User: The target is rifampin ADP-ribosyl transferase: MSEILDAGPFFHGTKAALRVGDLLTPGFPSNYRPEILMNHVYFTSRLDGAGLAAEIIPGDGPPRVYEVEPTGEFEDDPNVTDKKFPGNPTRSFRSAAPLRIVAERDDWTRLTPEALETWRRRLTEMRDENAEIIN

The starting minibinder is: SKLYKELVEEIRQAFIGDERMFQFFKGIFKELFKQMVDAGMTDEEIRKQHEIYLDGMVIHYRYMKYNQ

This is the structural model for those sequences.
């Protein structure tokens, strides 16, 4: 299986309200370890994956999915394995360069209320524990 | 069940090298799988939904570290 790094479209799920033309720039504090500044921005070519991620991000804001365009080089996301891909089944990527917001998408699949409750409850339990990060 | 074990193995593959995160998401998936079975979903429907859940697990692992 070969890695396809320059194919699109790409998506970023968030609860932040962004505008077309905005740059999503690395350097924001980690949600889990705010003393750590994250040096990459993350994206996926899977629309529904970005949507699910947006729904389960901590906080009360509405979930949003943006179509994004990387402005520099990017790579497969190493945080899910400690081996070099060719297998990137979630089509997940990261870049040290900003992502440009090119559109908001609303055609993604939402969780049922029961599934969302399960995700939120279990993720709250995890936020009370440290997690390792490959930055 | 055979389907459950198969789908858990896919989660394990996605989180090779991070046993703590594998066990965490396996726990979440155990509940989600029960919900799908209780809802009367077919094996095919469950496999389809699992793809979305797995994407969400991997992407959320990253988004928990990054804020916008």
């Amino acid at each position: 299986m070969s890695e396809i790094l320059d194919a699109g479209p790409f998506f970023h799920g968030t609860k932040a309200a962004l505008r077309v033309g905005d740059l999503l720039t690395p350097g924001f504090p980690s949600n889990y370890r705010p003393e750590i500044l994250m040096n990459h921005v993350y994206f996926t070519s899977r629309l529904d994956g970005a949507g699910l991620a947006a729904e389960i991000i901590p906080g009360d804001g509405p979930p949003r999915v943006y179509e994004v365009e990387p402005t520099g080089e990017f790579e497969d996301d190493p945080n899910v394995t400690d081996k070099k891909f060719p297998g990137n089944p979630t089509r997940s990527f990261r870049s040290a360069a900003p992502l440009r917001i090119v559109a908001e998408r609303d055609d993604w699949t939402r969780l049922t209320p029961e599934a969302l409750e399960t995700w939120r409850r279990r993720l709250t339990e995890m936020r009370d524990e440290n997690a390792e990060i490959i930055n | 069940s055979k389907l459950y074990k198969e789908l858990v193995e896919e989660i394990r593959q996605a989180f090779i090298g991070d046993e703590r995160m594998f066990q965490f998401f396996k726990g979440i998936f155990k509940e989600l799988f029960k919900q799908m079975v209780d809802a009367g979903m077919t094996d095919e429907e469950i496999r389809k939904q699992h793809e979305i859940y797995l994407d969400g697990m991997v992407i959320h692992y990253r988004y928990m570290k990054y804020n916008q």

Advisor: Every structure and outcome here comes from computational prediction, with nothing measured in a lab.

User: The binder's Y63 has no stable contact, and its Y66 only grazes the target's N79. What happens to predicted binding if we go with Y63H+Y66G?

Advisor: It is predicted to improve, so this candidate becomes the parent, the design that further edits build on. The binder shifts: its H63 rests against target Y32, its G66 makes no lasting contact, and its H60 leaves target I56. Removing two bulky rings may let this end settle differently, though neither edit can be credited alone.

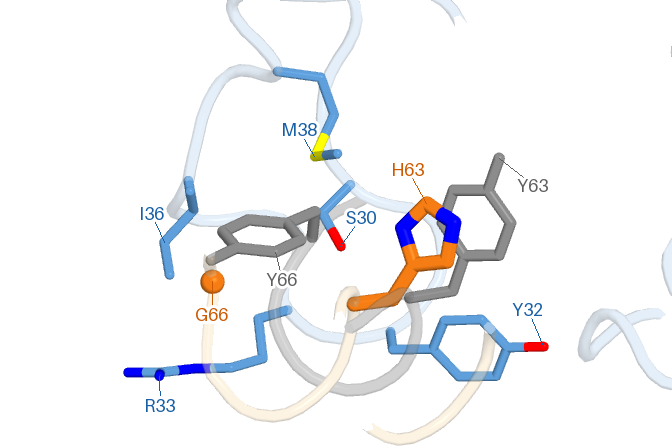
Y63H+Y66G near target S30, Y32, R33 and M38, with the old binder overlaid on the new pose, old side chains gray, new ones orange and target residues blue. The close-ups each come from a single predicted structure, whose polar contacts are dashed; only those that persist from model to model count as bonds in the text.

User: In binder helix 2, Q35 lies against target E114 and hydrogen-bonds to T118 and the A115 backbone. Does Q35N make the modelled binder stickier?

Advisor: No, it is predicted to be far less sticky, and the parent stays. N35 still touches target E114 but makes neither hydrogen bond. Asparagine carries the same amide on a chain one carbon shorter, so it probably cannot reach those partners.

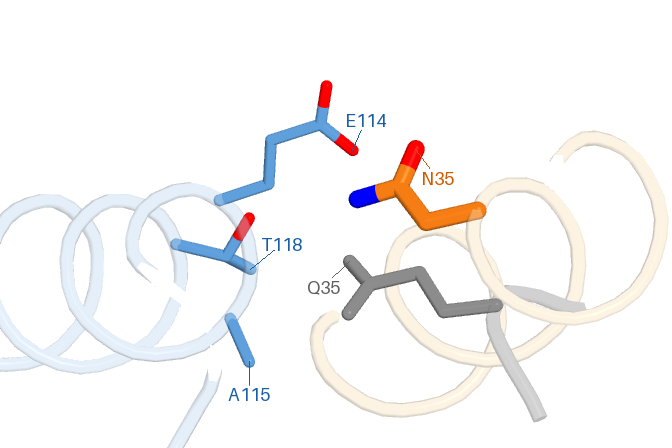
Q35N beside target E114, A115 and T118.

User: Binder L32 sits against target A115, T118 and W119, while binder R62 touches target Y42 and N79 and forms a salt bridge with D77. Following L32F+R62D, how does predicted binding compare with the parent's?

Advisor: It is predicted to be far worse, so both edits are dropped. No reliable pose emerges from which to read new contacts. Aspartate may repel target D77, and phenylalanine may crowd the target helix, but their effects cannot be separated.

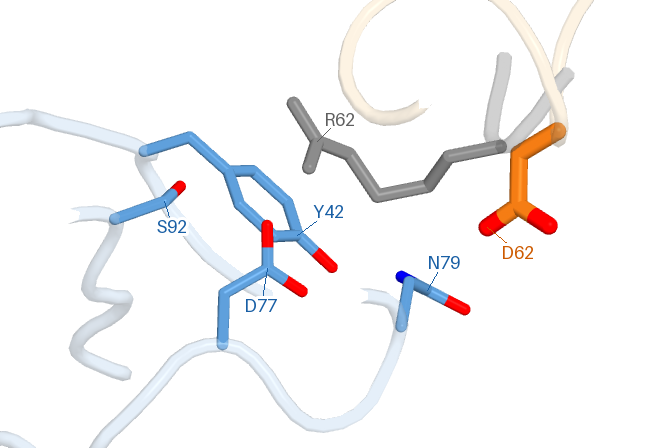
R62D, with the variant overlaid on the earlier design's pose, near target Y42, D77, N79 and S92.

User: H60, in binder helix 3, touches target Y32 and L123. Is the computed effect of H60V on affinity enhancing, neutral or detrimental?

Advisor: Enhancing, in the prediction, and H60V is carried forward. Valine keeps both partners. The binder's H63 gains a backbone hydrogen bond to target S30 and its M64 meets target Y32, while its M57 loses target W119. A compact nonpolar side chain may fit better here and let its neighbors approach the target loop.

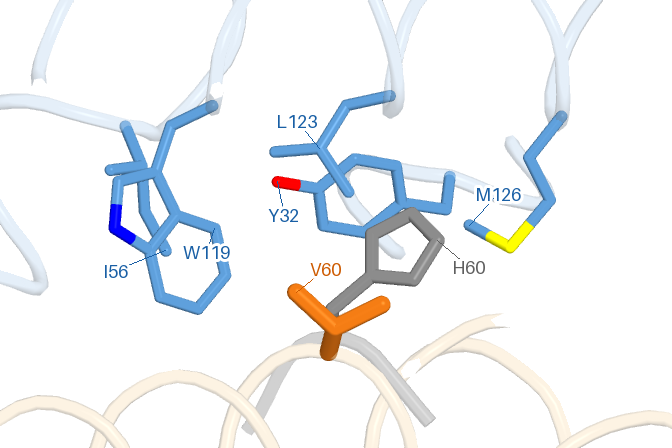
H60V among target Y32, I56, W119, L123 and M126.

User: Binder H63 now touches target N31, Y32 and M38, with hydrogen bonds to S30 and the N31 backbone. Could H63E cost the binder some of its predicted grip?

Advisor: No, the modelled grip tightens, making this the new parent. E63 gives up target M38 but keeps both hydrogen bonds and adds one from its side chain to S30. A carboxylate is a good acceptor for a serine hydroxyl, which may explain the gain. The binder's tail also rearranges: N67 bonds to the backbone of target L37 and N39, while binder Q68 loses its backbone pairing with target N39 and H40.

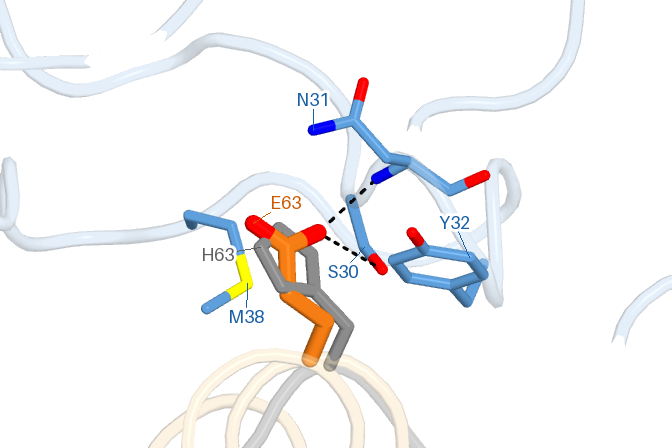
H63E beside target S30, N31, Y32 and M38.

User: L54, in binder helix 3, leans on target F85. What does the prediction say happens if we go with L54I?

Advisor: Very little; predicted binding is roughly unchanged, and the parent keeps leucine. Isoleucine still meets target F85, although binder R20 loses a hydrogen bond to target N130 and binder V58 leaves target T90. The aromatic ring seems to accept either hydrophobic shape.

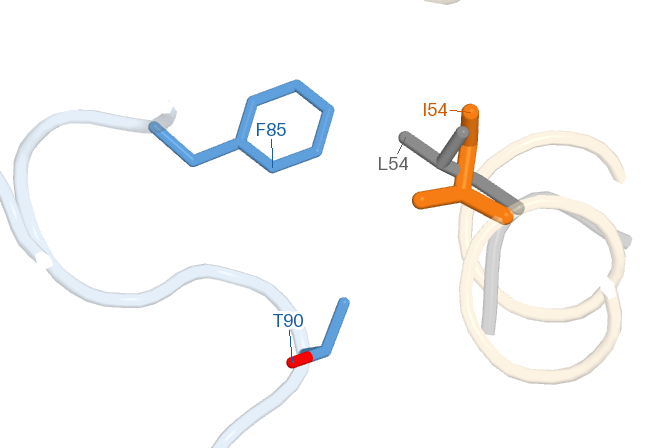
L54I with target F85 and T90.

User: Binder E51 holds target R46 through a salt bridge and a backbone hydrogen bond, and binder G56 just brushes target L52, I56 and W119. Is E51K+G56N expected to make the binder stickier?

Advisor: No, it is expected to be less sticky, and the pair is set aside. K51 has no stable partner, while N56 presses against target L52 and A53 and bonds to the backbone of G49 and A53. Nearby, binder D55 and V58 lose their packing with target G49 and T90, respectively. Lysine may be repelled by the arginine, or asparagine may wedge into a space better suited to glycine.

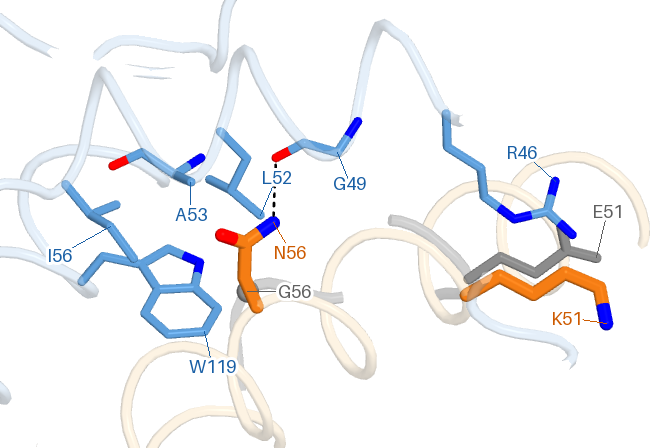
E51K+G56N with target R46, G49, L52, A53, I56 and W119.

User: A14, in binder helix 1, contacts target F85. Following A14S, how does the modelled binder compare with the parent?

Advisor: It is predicted to bind comparably, so alanine stays. Serine trades target F85 for a faint touch on T81. Binder E51 also loses its backbone bond to target R46, and binder V58 its contact with target T90. The small alanine contact probably contributes little.

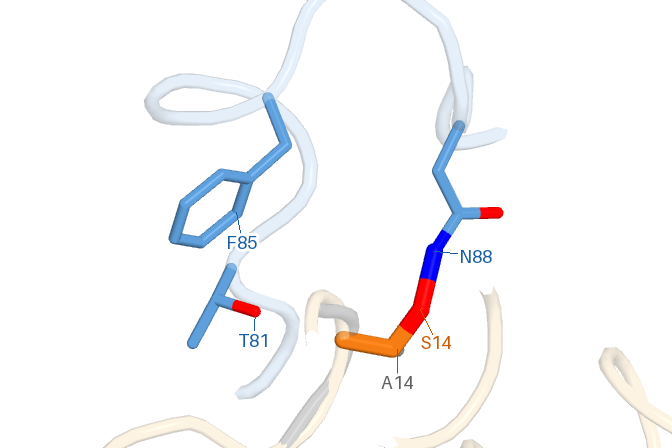
A14S near target T81, F85 and N88.

User: Back at binder L54, which rests on target F85, how would you classify the effect of L54M on predicted affinity?

Advisor: Neutral, as computed, and the parent is unchanged. Methionine reaches the same target ring, which suggests that a flexible hydrophobic chain serves about as well as a branched one.

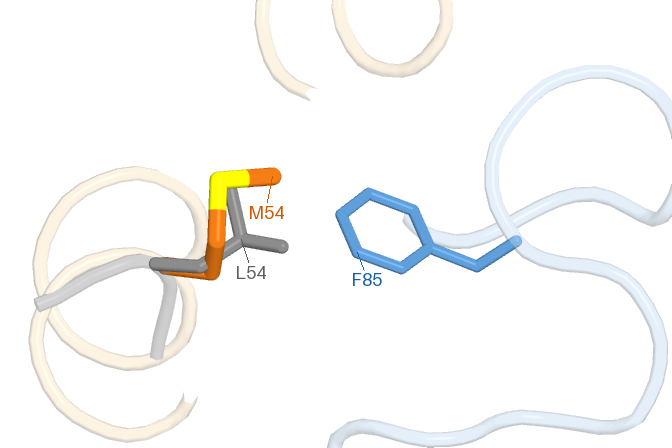
L54M beside target F85.

User: Binder M57 touches target W119, and binder E63 hydrogen-bonds to target S30 and N31 while lying against Y32. Could M57F+E63F loosen the modelled grip?

Advisor: Yes, the predicted grip loosens, and neither edit is kept. F57 still meets target W119, but binder I28 no longer does. F63 contacts target N31, Y32 and I57 without any of the earlier hydrogen bonds. Losing those bonds is a plausible cause, although the ring at binder position 57 could also be responsible.

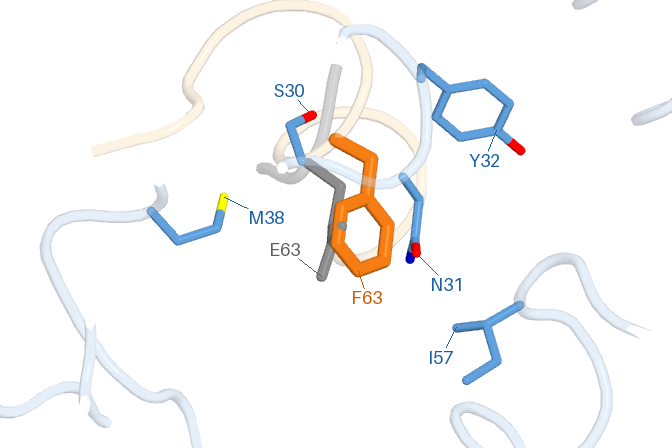
E63F among target S30, N31, Y32, M38 and I57.

User: I16, in a binder loop, has no regular partner. Binder M64 touches target Y32, R33 and M126, and its backbone bonds to R33. What happens to computed binding with I16A+M64L?

Advisor: It is predicted to stay about the same, so the parent stands. L64 reproduces methionine's contacts, and A16 picks up target K84. Leucine appears to be an adequate substitute, though the two edits could have offsetting effects.

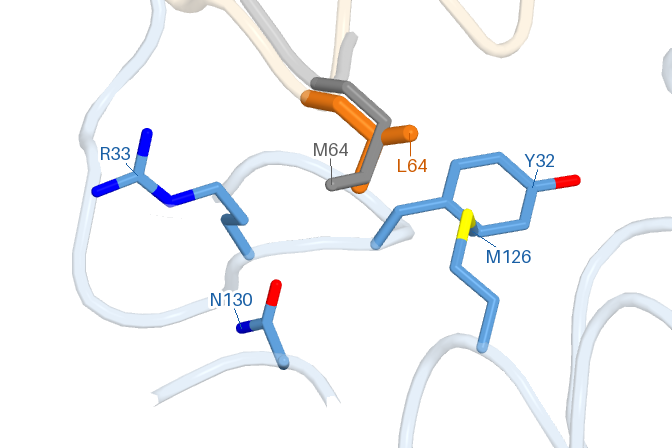
M64L with target Y32, R33, M126 and N130.

User: I59, in binder helix 3, touches only target A53. In the binder's tail, N67 contacts target M38 and N39 and bonds to the backbone of L37 and N39. Does I59F+N67L make the binder stickier in the prediction?

Advisor: Yes, it is predicted to be stickier, and this candidate takes over as parent. F59 spans target Y32, A53, I56 and I57, while L67 gives up asparagine's hydrogen bonds and lies against target N79. Binder Q68 now bonds to the target's L37 backbone and touches its I36. The larger ring plausibly fills a hydrophobic patch that isoleucine only reached the edge of, but no candidate tests it alone.

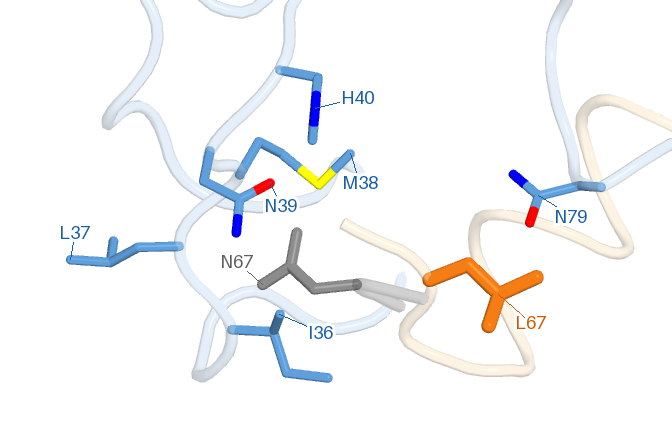
N67L near target I36, L37, M38, N39 and N79.

User: Binder L54 still sits on target F85. Following L54M on this parent, how does predicted binding compare?

Advisor: It is computed to be comparable, and leucine is retained. M54 keeps target F85, binder V58 joins it there, and binder E51 gains a backbone bond to target R46. These added contacts bring no clear benefit, again suggesting a tolerant position.

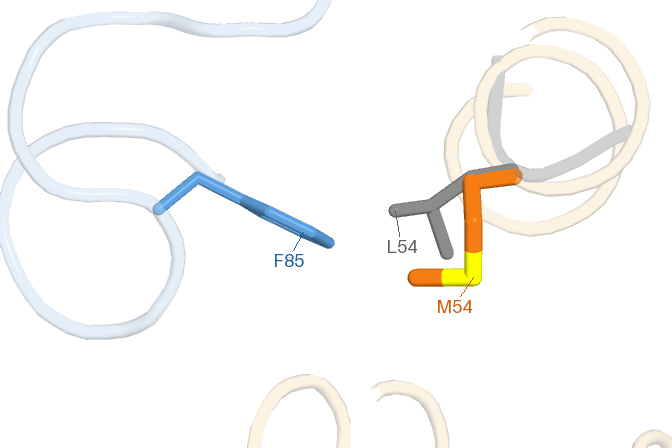
L54M and target F85.

User: I28, in binder helix 2, nestles against target W119 and R122. Is I28Y enhancing, neutral or detrimental for modelled affinity?

Advisor: Strongly detrimental, by prediction, so isoleucine stays. Tyrosine keeps both partners, adds target T118 and hydrogen-bonds to W119. However, binder F24 loses target L123, and binder E31 and Q35 lose hydrogen bonds to target T118 and A115, respectively. The bulky ring probably pries the helices apart, gaining contacts at its neighbors' expense.

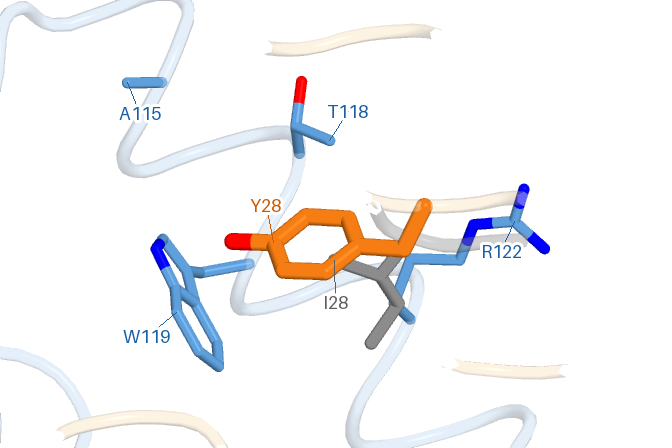
I28Y against target A115, T118, W119 and R122.

User: The binder's terminal Q68 touches target I36 and N39, bonds to the L37 backbone, and pairs its own backbone with target N39 and H40. Could Q68I cost some predicted grip?

Advisor: No, the expected grip stays as before, and so does the parent. Isoleucine loses the bond to target L37 and adds contact with M38, while the backbone pairing survives. This position may work mainly through its backbone, which either residue can supply.

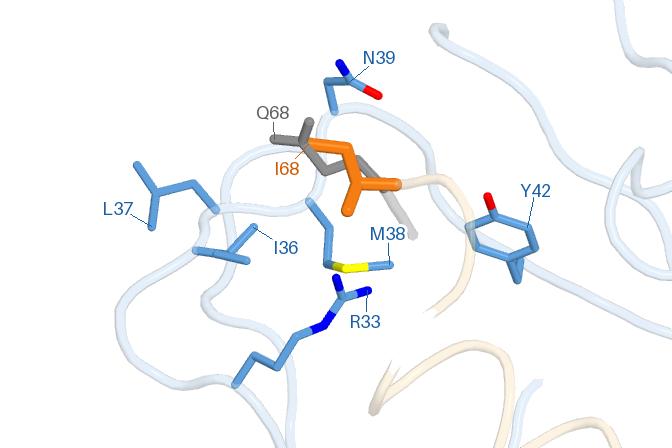
Q68I beside target I36, L37, M38 and N39.

User: Binder E51 forms a salt bridge with target R46. What happens to modelled binding if we go with E51Q?

Advisor: Predicted binding hardly moves, and the edit is not adopted. Glutamine lies against target R46 and hydrogen-bonds to the P89 backbone, perhaps making up for the salt bridge. A negative charge seems optional here, though the earlier candidate containing lysine leaves a positive one suspect.

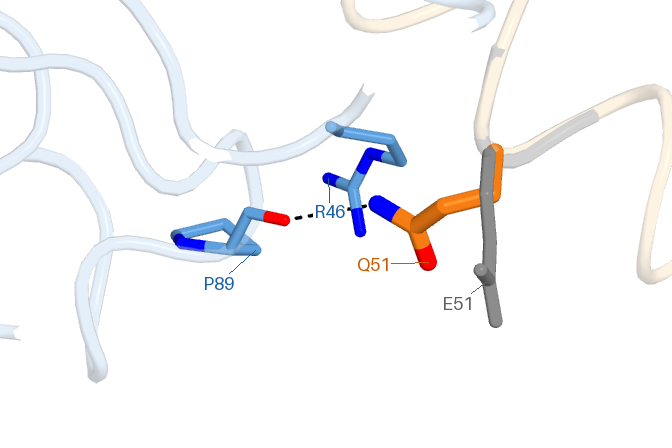
E51Q with target R46 and P89.

User: Binder M57 now only skims target W119, while binder R62 rests on target Y42 and pairs with the charge of D77. Does M57F+R62Y make the modelled binder stickier?

Advisor: No, it is predicted to be less sticky, and the parent holds. F57 contacts target W119, and Y62 touches target N79 in place of Y42 and the salt bridge. Binder A14 and L54 lose target F85, and binder I28 loses target W119. The missing charge pair may matter, but both candidates containing M57F separate I28 from the tryptophan, so either edit could contribute.

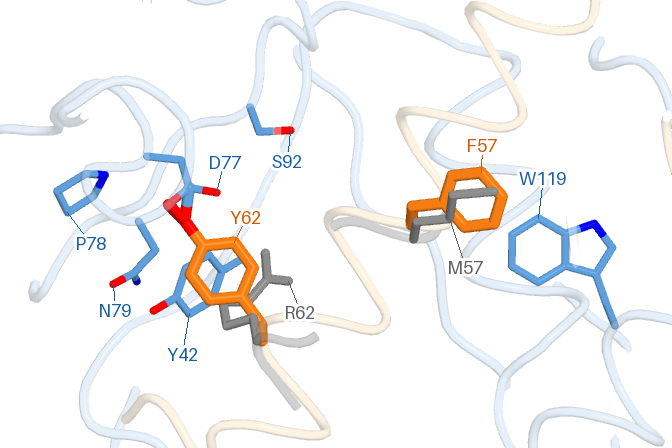
M57F+R62Y with target Y42, D77, N79 and W119.

User: Which design comes out best overall?

Advisor: The one carrying I59F+H60V+E63 in helix 3, where E63 arises from Y63H and then H63E, along with Y66G+N67L in the tail. It is predicted to bind far better than the start, with a confidently modelled interface.

Its sequence is: SKLYKELVEEIRQAFIGDERMFQFFKGIFKELFKQMVDAGMTDEEIRKQHEIYLDGMVFVYREMKGLQ

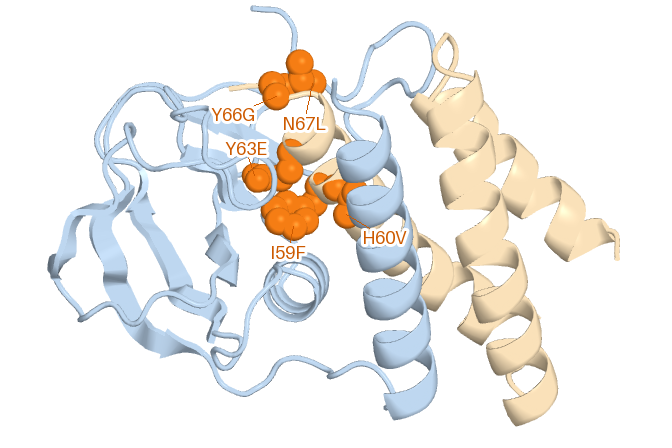
The whole final complex, with the target pale blue, the binder pale orange and side chains that differ from the start as orange spheres.

User: What does this target want from a binder?

Advisor: The predictions favor two well-fitted binder helices. On helix 2, hydrophobic F24, I28 and L32 cover the target helix around W119 and L123. Binder E31 pairs with target R121 and R122, and binder position 35 favors glutamine's reach toward target A115 and T118.

On helix 3, they favor compact valine at 60 and glutamate at 63 for the target's S30 loop. With less certainty, since the edits come in pairs, they also favor glycine at 56, an aromatic ring at 59, arginine at 62 facing target D77, and G66 and L67 in the binder's tail. Binder position 54 accepts several hydrophobic chains, and 14, 51 and 68 each tolerate a substitution.

The predictions argue most clearly against shortening the binder's Q35 or putting tyrosine at 28. More tentatively, they disfavor charge reversal at 51 or 62 and phenylalanine at 32, 57 or 63. Overall, they favor added bulk only where the surrounding packing and hydrogen bonds largely survive.